# Nanobody variants against a Flavobacterium AraC family regulator

The target is an AraC family transcriptional regulator from Flavobacterium, possibly a single domain of it: MKLYLSYNFDKACRTILQEQLDKFNFKYTLEGPGIVHFADSMPMHDYKLLQEQLQHYGIEIVDNQKAIMVQKIKGAILAMLAEKDMPQIKISTYLAMQLNENYRTLSNVFNEVCHISIESFIIIQKIEKVKQLLVNESLSLTEISFLMNYSSVAHLSNQFKKITGFNPTVFQKVLQNKRALTNNIN

The starting binder is a nanobody, numbered sequentially along its chain: QVQLQESGGGLVQAGGSLRLSCAASGSISSDDDMGWYRQAPGKQRELVAAIARIGRPGYANSVKGRFTISRDNAANTVYLQMNSLKPEDTAVYYCNVGDFYDIDSPSNYWGQGTQVTVSS

Structure prediction before any mutation:
């Protein structure tokens, strides 16, 4: 018997990280993807042991500057997507401007730390925003494609389907049918 | 080759305004953004505004709401309207066109710079 699997890598990595951290008597908080804040200083022995255990799962401890840069990159992308009037310049131009760094440097650090490209991260975040806009039903698909800086409705639809498995119209109809059933029950 | 010529710099009182112009000669790729960098003494060069051939421009947070970039594609010219100027805006302003992917790339073209000085 063969099983065909789909992974949620962010959830799987977070679960592994928490299981390894919980083996120690640390006070810690998870402050976002790939960021752990420890309340107290860590003895060198515990640090080395944690590093070795995480390395076994392919998790590397990175220096604070690289982690800070990744958080700035993610923050800039999320801020861009939250703007009412999203700028229509190249993503490389936008990030270089907001972070005052060569995009090549940003791209290299992001890929090293996150193991996906900045472009892939942006696509995922754009599709999440499109989902929110479709649920709201205040904007047409044409308006959403312009707002999210897609070249066409077809471009938006293809990317949405690639990420979600549904075209946007089908996704919206499923939500409308779910709402109609909920309203009739109540 | 692209040659860039800045103009419009000068001395202005805090709270004042200046309008910078950058005329480009030669062939500019339709995929290239045009922008304005600035460099204050002892500081790194920073990109403060950028604009594509068509579409909404982008701004650094330090100038957003005060600076407006615009582009005349027929004249191959980009403008920077700088309002509500502060002493910290004092810098040499450089026009740039090219691939901001790597600022040191030889495919980037730079103007000679124009000095903007904001007195208190």
């Amino acid at each position: 018997m063969k099983l065909y699997l789909s992974y949620n890598f962010d959830k799987a990595c977070r679960t592994i990280l928490q299981e390894q951290l919980d083996k120690f008597n640390f006070k810690y908080t998870l402050e976002g993807p790939g960021i752990v804040h420890f309340a107290d200083s860590m003895p060198m022995h515990d640090y080395k042991l944690l590093q070795e255990q995480l390395q076994h799962y392919g998790i590397e401890i990175v220096d604070n500057q690289k982690a800070i840069m990744v958080q700035k990159i993610k923050g800039a992308i999320l801020a861009m997507l939250a703007e009412k009037d999203m700028p229509q310049i190249k993503i490389s131009t936008y990030l270089a401007m907001q972070l005052n760094e060569n995009y090549r440097t940003l791209s290299n650090v992001f890929n090293e730390v996150c193991h996906i490209s900045i472009e892939s991260f942006i696509i995922i975040q754009k599709i999440e925003k499109v989902k929110q806009l479709l649920v709201n039903e205040s904007l047409s698909l044409t308006e959403i494609s312009f707002l999210m800086n897609y070249s066409s409705v077809a471009h938006l639809s293809n990317q949405f389907k690639k990420i979600t498995g549904f075209n946007p119209t089908v996704f919206q109809k499923v939500l409308q049918n779910k709402r109609a059933l909920t309203n009739n029950i109540n | 080759q692209v040659q860039l010529q800045e103009s419009g710099g000068g001395l202005v009182q805090a709270g004042g305004s200046l309008r910078l112009s950058c005329a480009a000669s030669g062939s500019i790729s339709s995929d290239d953004d045009m922008g304005w960098y600035r460099q204050a003494p002892g500081k790194q060069r920073e990109l403060v505004a950028a604009i594509a051939r068509i579409g909404r421009p982008g701004y650094a947070n330090s100038v957003k709401g005060r600076f407006t970039i615009s582009r005349d594609n027929a004249a191959n010219t980009v403008y920077l309207q700088m309002n509500s100027l502060k002493p910290e805006d004092t810098a040499v302003y450089y026009c740039n066109v090219g691939d901001f992917y790597d600022i040191d790339s030889p495919s980037n073209y730079w103007g000679q710079g124009t000095q903007v000085t904001v007195s208190s």

Every structure and binding effect we discuss comes from computation, not experiment.

## 1. Positions 50 and 102

We begin with A to P at position 50 in the binder's CDR2 and D to E at position 102 in CDR3. The variant is a much poorer predicted binder, so the starting design remains our baseline.

Originally, A50 grazes target I89, T93 and M97, while D102 forms a salt bridge with target R104. The variant cannot be placed reliably, so its contacts are unknown. Proline could distort the backbone, or the longer glutamate could misplace the charge.

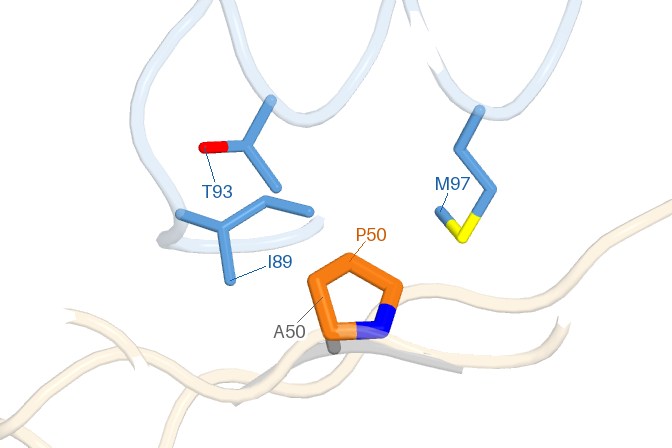
A to P at position 50, laid onto the earlier pose near target I89, T93 and M97, with the old side chain gray, the new one orange and target residues blue. The close-ups each come from a single predicted structure, whose polar contacts are dashed; the discussion ignores those that don't recur across predictions.

## 2. Position 100

Next comes F to N at position 100, in CDR3. Predicted binding is essentially unchanged, and we keep the baseline.

Phenylalanine rests against T93 on a target helix. Asparagine keeps that contact and adds a hydrogen bond to the threonine. An aromatic ring seems dispensable here, though the polar bond brings no net gain.

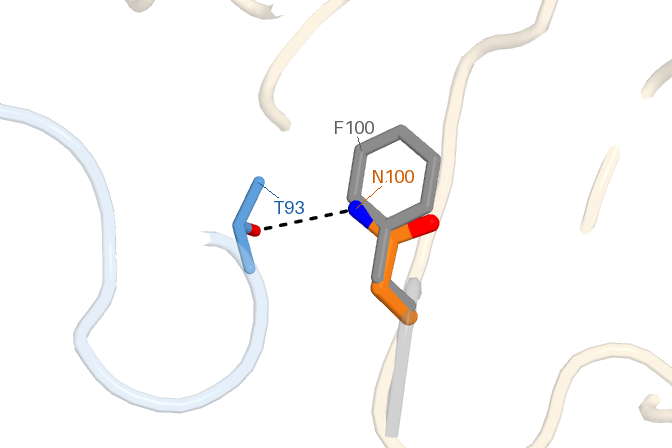
F to N at position 100, beside target T93.

## 3. Positions 101 and 103

Now take Y to D at position 101 and I to R at position 103, both in CDR3. Together they are expected to enhance affinity, and this variant becomes the baseline.

Binder Y101 lies against target Y103 and R104, pairing backbones with R104. Aspartate pairs with the Y103 backbone instead, sits against Y103 and S92, and hydrogen-bonds to S92. At binder position 103, arginine gives up isoleucine's packing against target N102, keeps the backbone hydrogen bond to it, and bonds to target N100 too.

Meanwhile, binder D31 and D33 lose hydrogen bonds to target K90, and D33 loosens from I89. Polar side chains meeting polar partners plausibly outweigh those losses, but we cannot divide the credit between the substitutions.

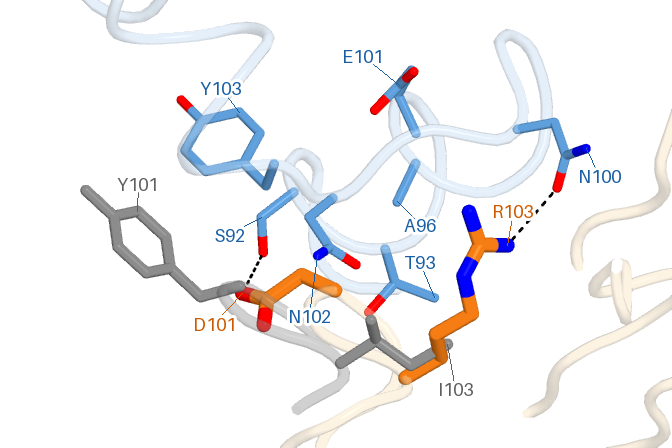
Y to D at position 101 and I to R at position 103, with target S92, N100, N102 and Y103.

## 4. Positions 100 and 103

With F to W at position 100 and R to E at position 103, the variant is far inferior by the score. Neither substitution is retained.

The bulky tryptophan lies against target A96 and N102 rather than T93. Glutamate loses arginine's hydrogen bonds and only brushes target N102. Binder D101 also loses its packing against S92 and its backbone pairing with Y103. CDR1 gains bonds to target K90, which apparently cannot make up for a disturbed CDR3.

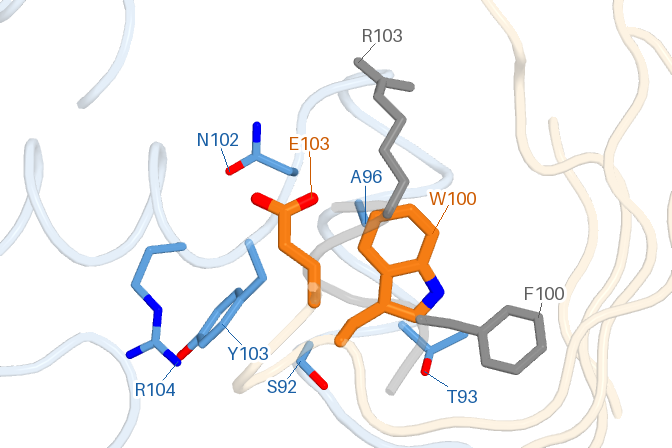
F to W at position 100 and R to E at position 103, with the old binder laid onto the new pose near target T93, A96 and N102.

## 5. Positions 51 and 58

In CDR2 we have I to E at position 51 and G to L at position 58. The pair is expected to reduce affinity sharply, and the baseline stands.

I51 makes marginal contact with target I89, and G58 with P87, I89 and M97. No dependable arrangement emerges for the variant. Leucine may crowd this nonpolar patch, or a charge at 51 may unsettle the nanobody itself.

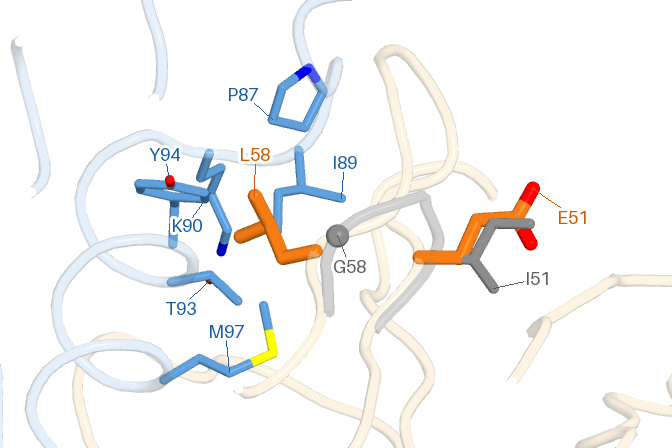
I to E at position 51 and G to L at position 58, laid onto the earlier pose near target P87, I89 and M97.

## 6. Positions 51 and 56

Consider I to V at position 51 with R to K at position 56, again in CDR2. This is a markedly poorer predicted binder, and we set it aside.

Valine, like isoleucine, only skims target I89. Arginine lies along target D85 and Q88 and hydrogen-bonds to the M86 backbone. Lysine keeps the backbone bonds to Q88 and gains a salt bridge with D85, but loses the M86 bond and the Q88 packing. Binder D101 also gains bonds to T93. Arginine's broad, flat tip may fit this target loop in a way that charge alone cannot, although valine could share the blame.

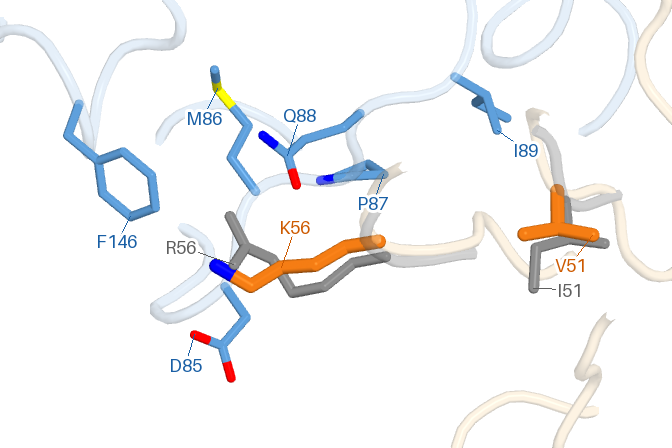
I to V at position 51 and R to K at position 56, with target D85, M86, Q88 and I89.

## 7. Position 100

A single substitution, F to Y at position 100, is expected to reduce affinity. The baseline keeps phenylalanine.

Either ring contacts target T93, and the added hydroxyl finds no steady partner on the target. Binder D31 and D33 gain contacts with K90, but framework N61 loses its hydrogen bond to target Q98, and D101 eases away from S92. The larger side chain may nudge the interface out of position.

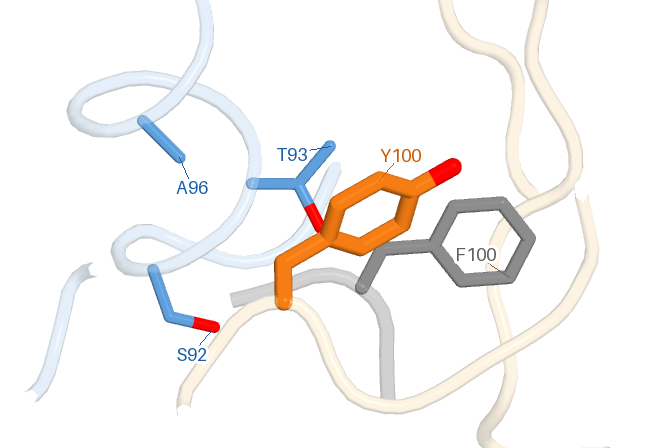
F to Y at position 100, near target S92, T93 and A96.

## 8. Positions 99 and 101

Here CDR3 carries D to L at position 99 and D to Y at position 101. The result is inferior by the score and is not carried forward.

Position 99 goes from no consistent contact to a glancing one with target K90. The restored tyrosine keeps the packing and backbone pairing with target Y103 but loses aspartate's contacts with S92. CDR1 gains hydrogen bonds, while N61 loses its bond to Q98. This suggests that the S92 contact is useful, though position 99 may also contribute.

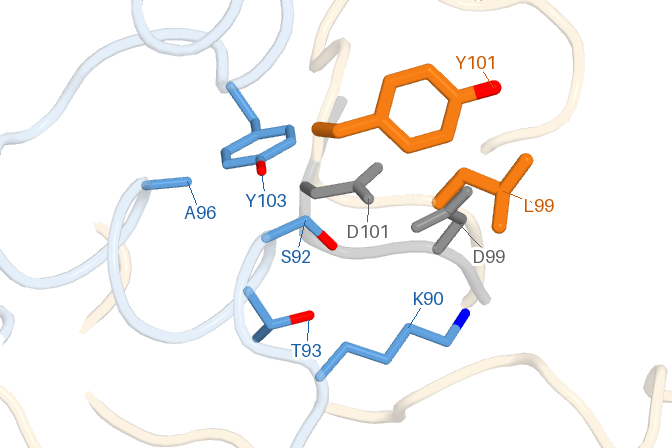
D to L at position 99 and D to Y at position 101, with target K90, S92 and Y103.

## 9. Position 103

Changing R to P at position 103 gives a poorer predicted binder, so arginine stays.

The hydrogen bonds to target N100 and N102 disappear, leaving a faint touch on N102, although binder D33 gains a bond to T93. Proline has neither a polar side chain nor a backbone NH, which likely makes it a weak partner for this asparagine-bearing loop.

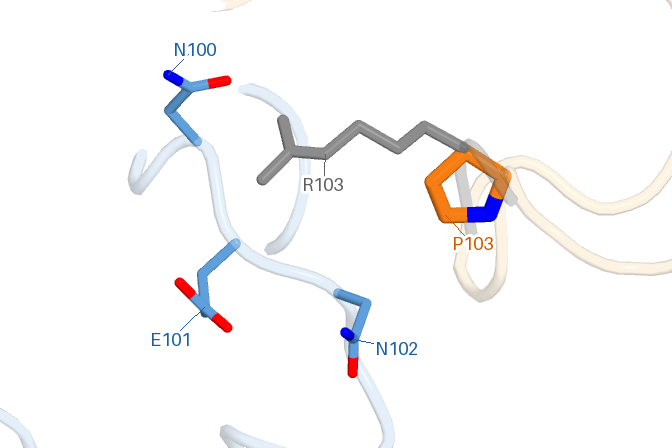
R to P at position 103, beside target N100, E101 and N102.

## 10. Position 103

What about R to L at position 103? It is expected to reduce affinity greatly, and the baseline is unchanged.

Leucine has a backbone NH, yet it loses the same bonds and hardly reaches target N102. Binder D33 again bonds to T93, but this time D101 loses its S92 packing and its backbone pairing with target Y103. That spreading disruption may explain the larger penalty, and suggests that arginine helps seat its neighbors.

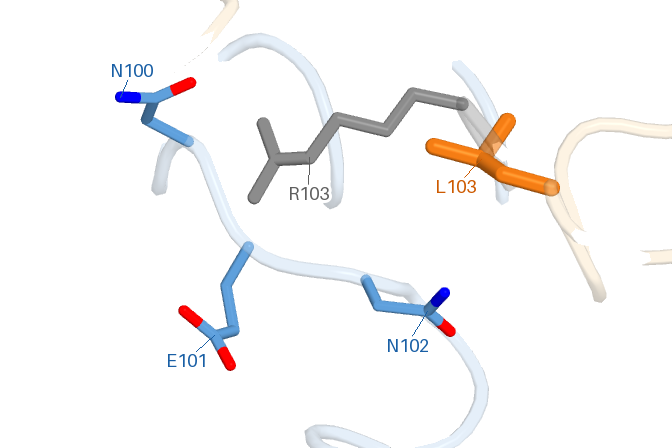
R to L at position 103, beside target N100, E101 and N102.

## 11. Positions 58 and 102

We turn to G to S at position 58 and D to S at position 102. By the score, the variant is greatly inferior, and we discard it.

Its placement is too uncertain to read new contacts. Serine at 102 removes the charge behind the salt bridge with target R104, while serine at 58 adds a side chain beside target P87, I89 and M97. Either could be responsible.

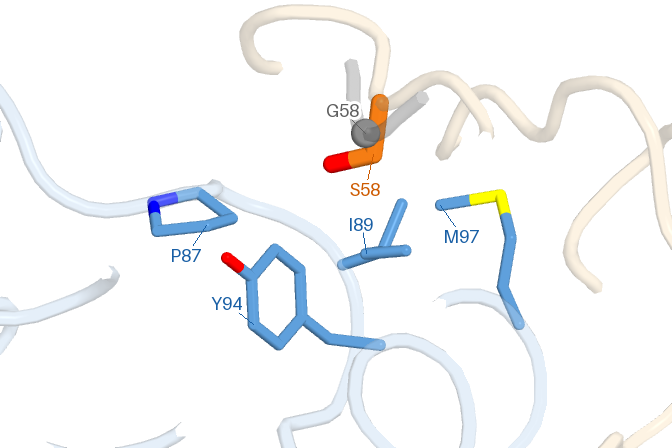
G to S at position 58, near target P87, I89 and M97.

## 12. Position 100

The substitution F to L at position 100 yields a better predicted binder, which becomes our baseline.

Leucine sits against target T93 just as phenylalanine does, so the contacts alone do not explain the gain. A moderately sized nonpolar side chain may simply fit best, which would agree with the neutral asparagine and the less favorable tyrosine.

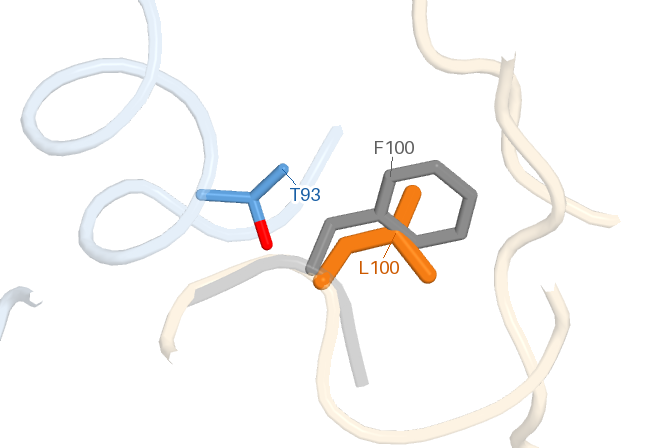
F to L at position 100, beside target T93.

## 13. Positions 33 and 52

This variant combines D to E at position 33 in CDR1 with A to P at position 52 in CDR2. It is superior by the score, and both substitutions enter the baseline.

By this point, D33 has only loose contact with target I89, K90 and T93. Glutamate settles against them and hydrogen-bonds to T93 and the K90 backbone, presumably helped by its extra reach. A52 grazes target Q88 and I89, whereas proline presses its nonpolar ring against I89 and may stiffen CDR2. The gain belongs to the pair.

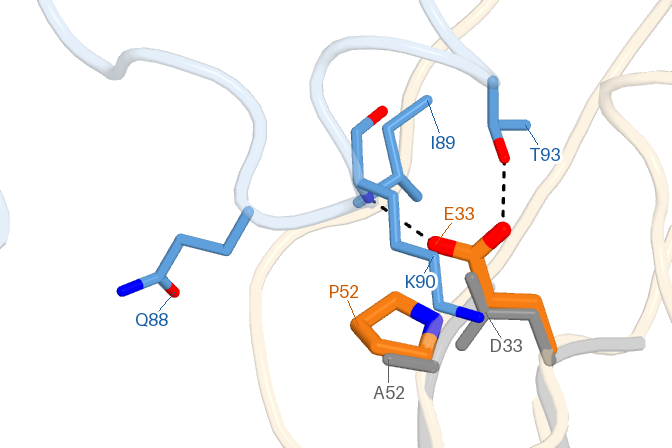
D to E at position 33 and A to P at position 52, with target Q88, I89, K90 and T93.

## 14. Positions 51 and 57

Next, I to F at position 51 accompanies P to L at position 57. A steep reduction in affinity is expected, so we keep the baseline.

Both original residues lightly contact target I89, and P57 also skims P87. The variant has no trustworthy binding geometry. Added bulk or the loss of proline's rigidity might reshape CDR2.

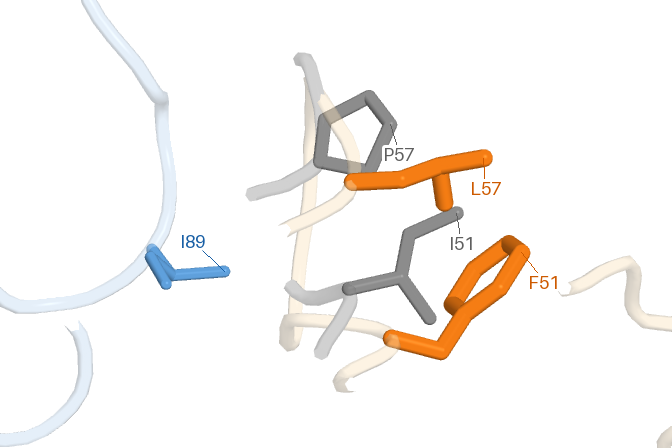
I to F at position 51 and P to L at position 57, near target I89.

## 15. Position 51

On its own, I to L at position 51 leaves predicted affinity about the same. The baseline retains isoleucine.

Either side chain makes only slight contact with target I89. Binder D31 gains a backbone bond to K90 and P52 meets Q88, with no clear benefit. The position seems to tolerate a hydrophobic residue of equal size.

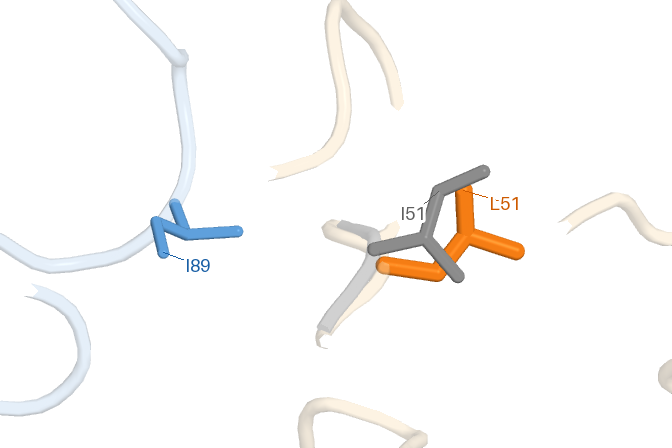
I to L at position 51, near target I89.

## 16. Positions 51 and 57

Pairing I to A at position 51 with P to K at position 57 produces a poorer predicted binder, which we do not keep.

Alanine still skims target I89, while lysine retains only proline's light contact with P87. Binder P52 and R56 gain packing against Q88 and P87, respectively. These contacts hardly explain the decline, but CDR2 may have lost internal support.

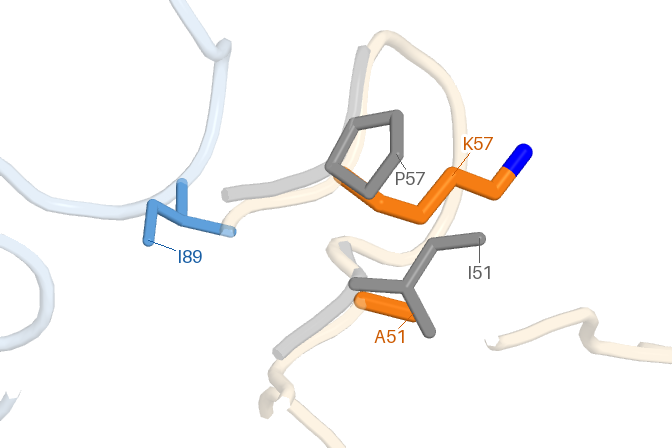
I to A at position 51 and P to K at position 57, near target I89.

## 17. Positions 50 and 58

Now we have A to Y at position 50 and G to Y at position 58. The variant is far inferior by the score, and the baseline holds.

A50 sits snugly against target I89, with G58 close to P87, I89 and M97. With tyrosines there, the complex cannot be modelled convincingly. One or both rings probably need more room than this patch offers.

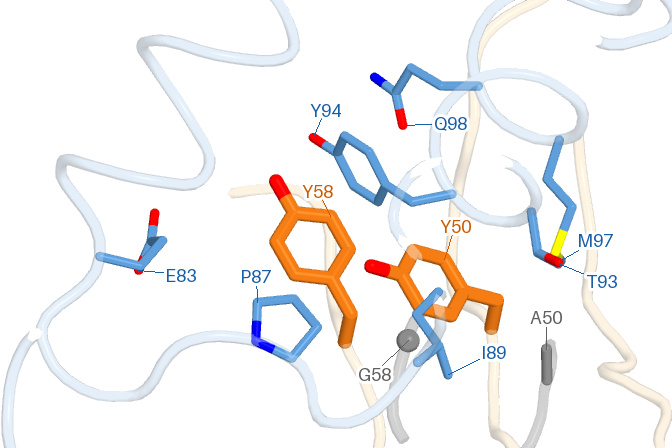
A to Y at position 50 and G to Y at position 58, laid onto the earlier pose near target P87, I89 and M97.

## What this target wants from a binder

The best design overall is variant 13, a far better predicted binder than the start, with a confidently modelled interface. It carries D to E at position 33, A to P at position 52, F to L at position 100, Y to D at position 101 and I to R at position 103.

Its sequence is: QVQLQESGGGLVQAGGSLRLSCAASGSISSDDEMGWYRQAPGKQRELVAAIPRIGRPGYANSVKGRFTISRDNAANTVYLQMNSLKPEDTAVYYCNVGDLDDRDSPSNYWGQGTQVTVSS

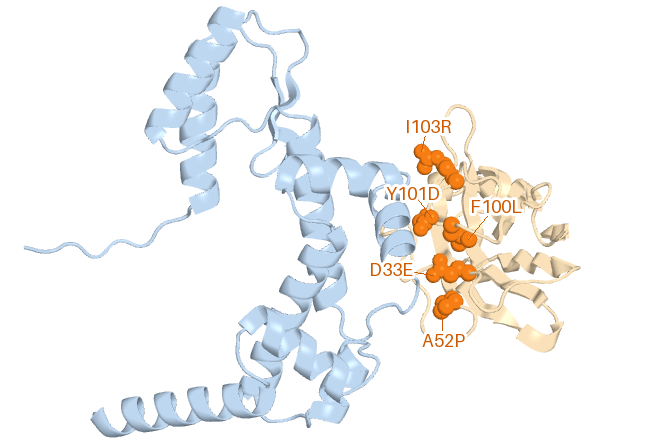
The final complex, with the target pale blue, the binder pale orange and side chains that differ from the start as orange spheres.

Around target I89, the predictions favor compact binder residues, A50 and P52, with E33 reaching to K90 and T93. They favor arginine at 56 along the target loop from D85 to Q88, and leucine at 100 against T93. In the rest of CDR3 they favor a polar network: binder D101 with target S92 and Y103, D102 with R104 and N102, R103 with N100 and N102, and D104 with N102.

Further modelled support comes from binder L47 against target M97, Y59 and N61 bonding to Q98, and K64 pairing with E83, though none of these positions is varied.

The predictions argue against tyrosine at 100 and against proline or leucine at 103. More tentatively, because the evidence comes from paired substitutions, they discourage tryptophan at 100, glutamate at 103, and replacing A50, R56, P57, G58 or D102. At 51, isoleucine or leucine is the safest predicted choice.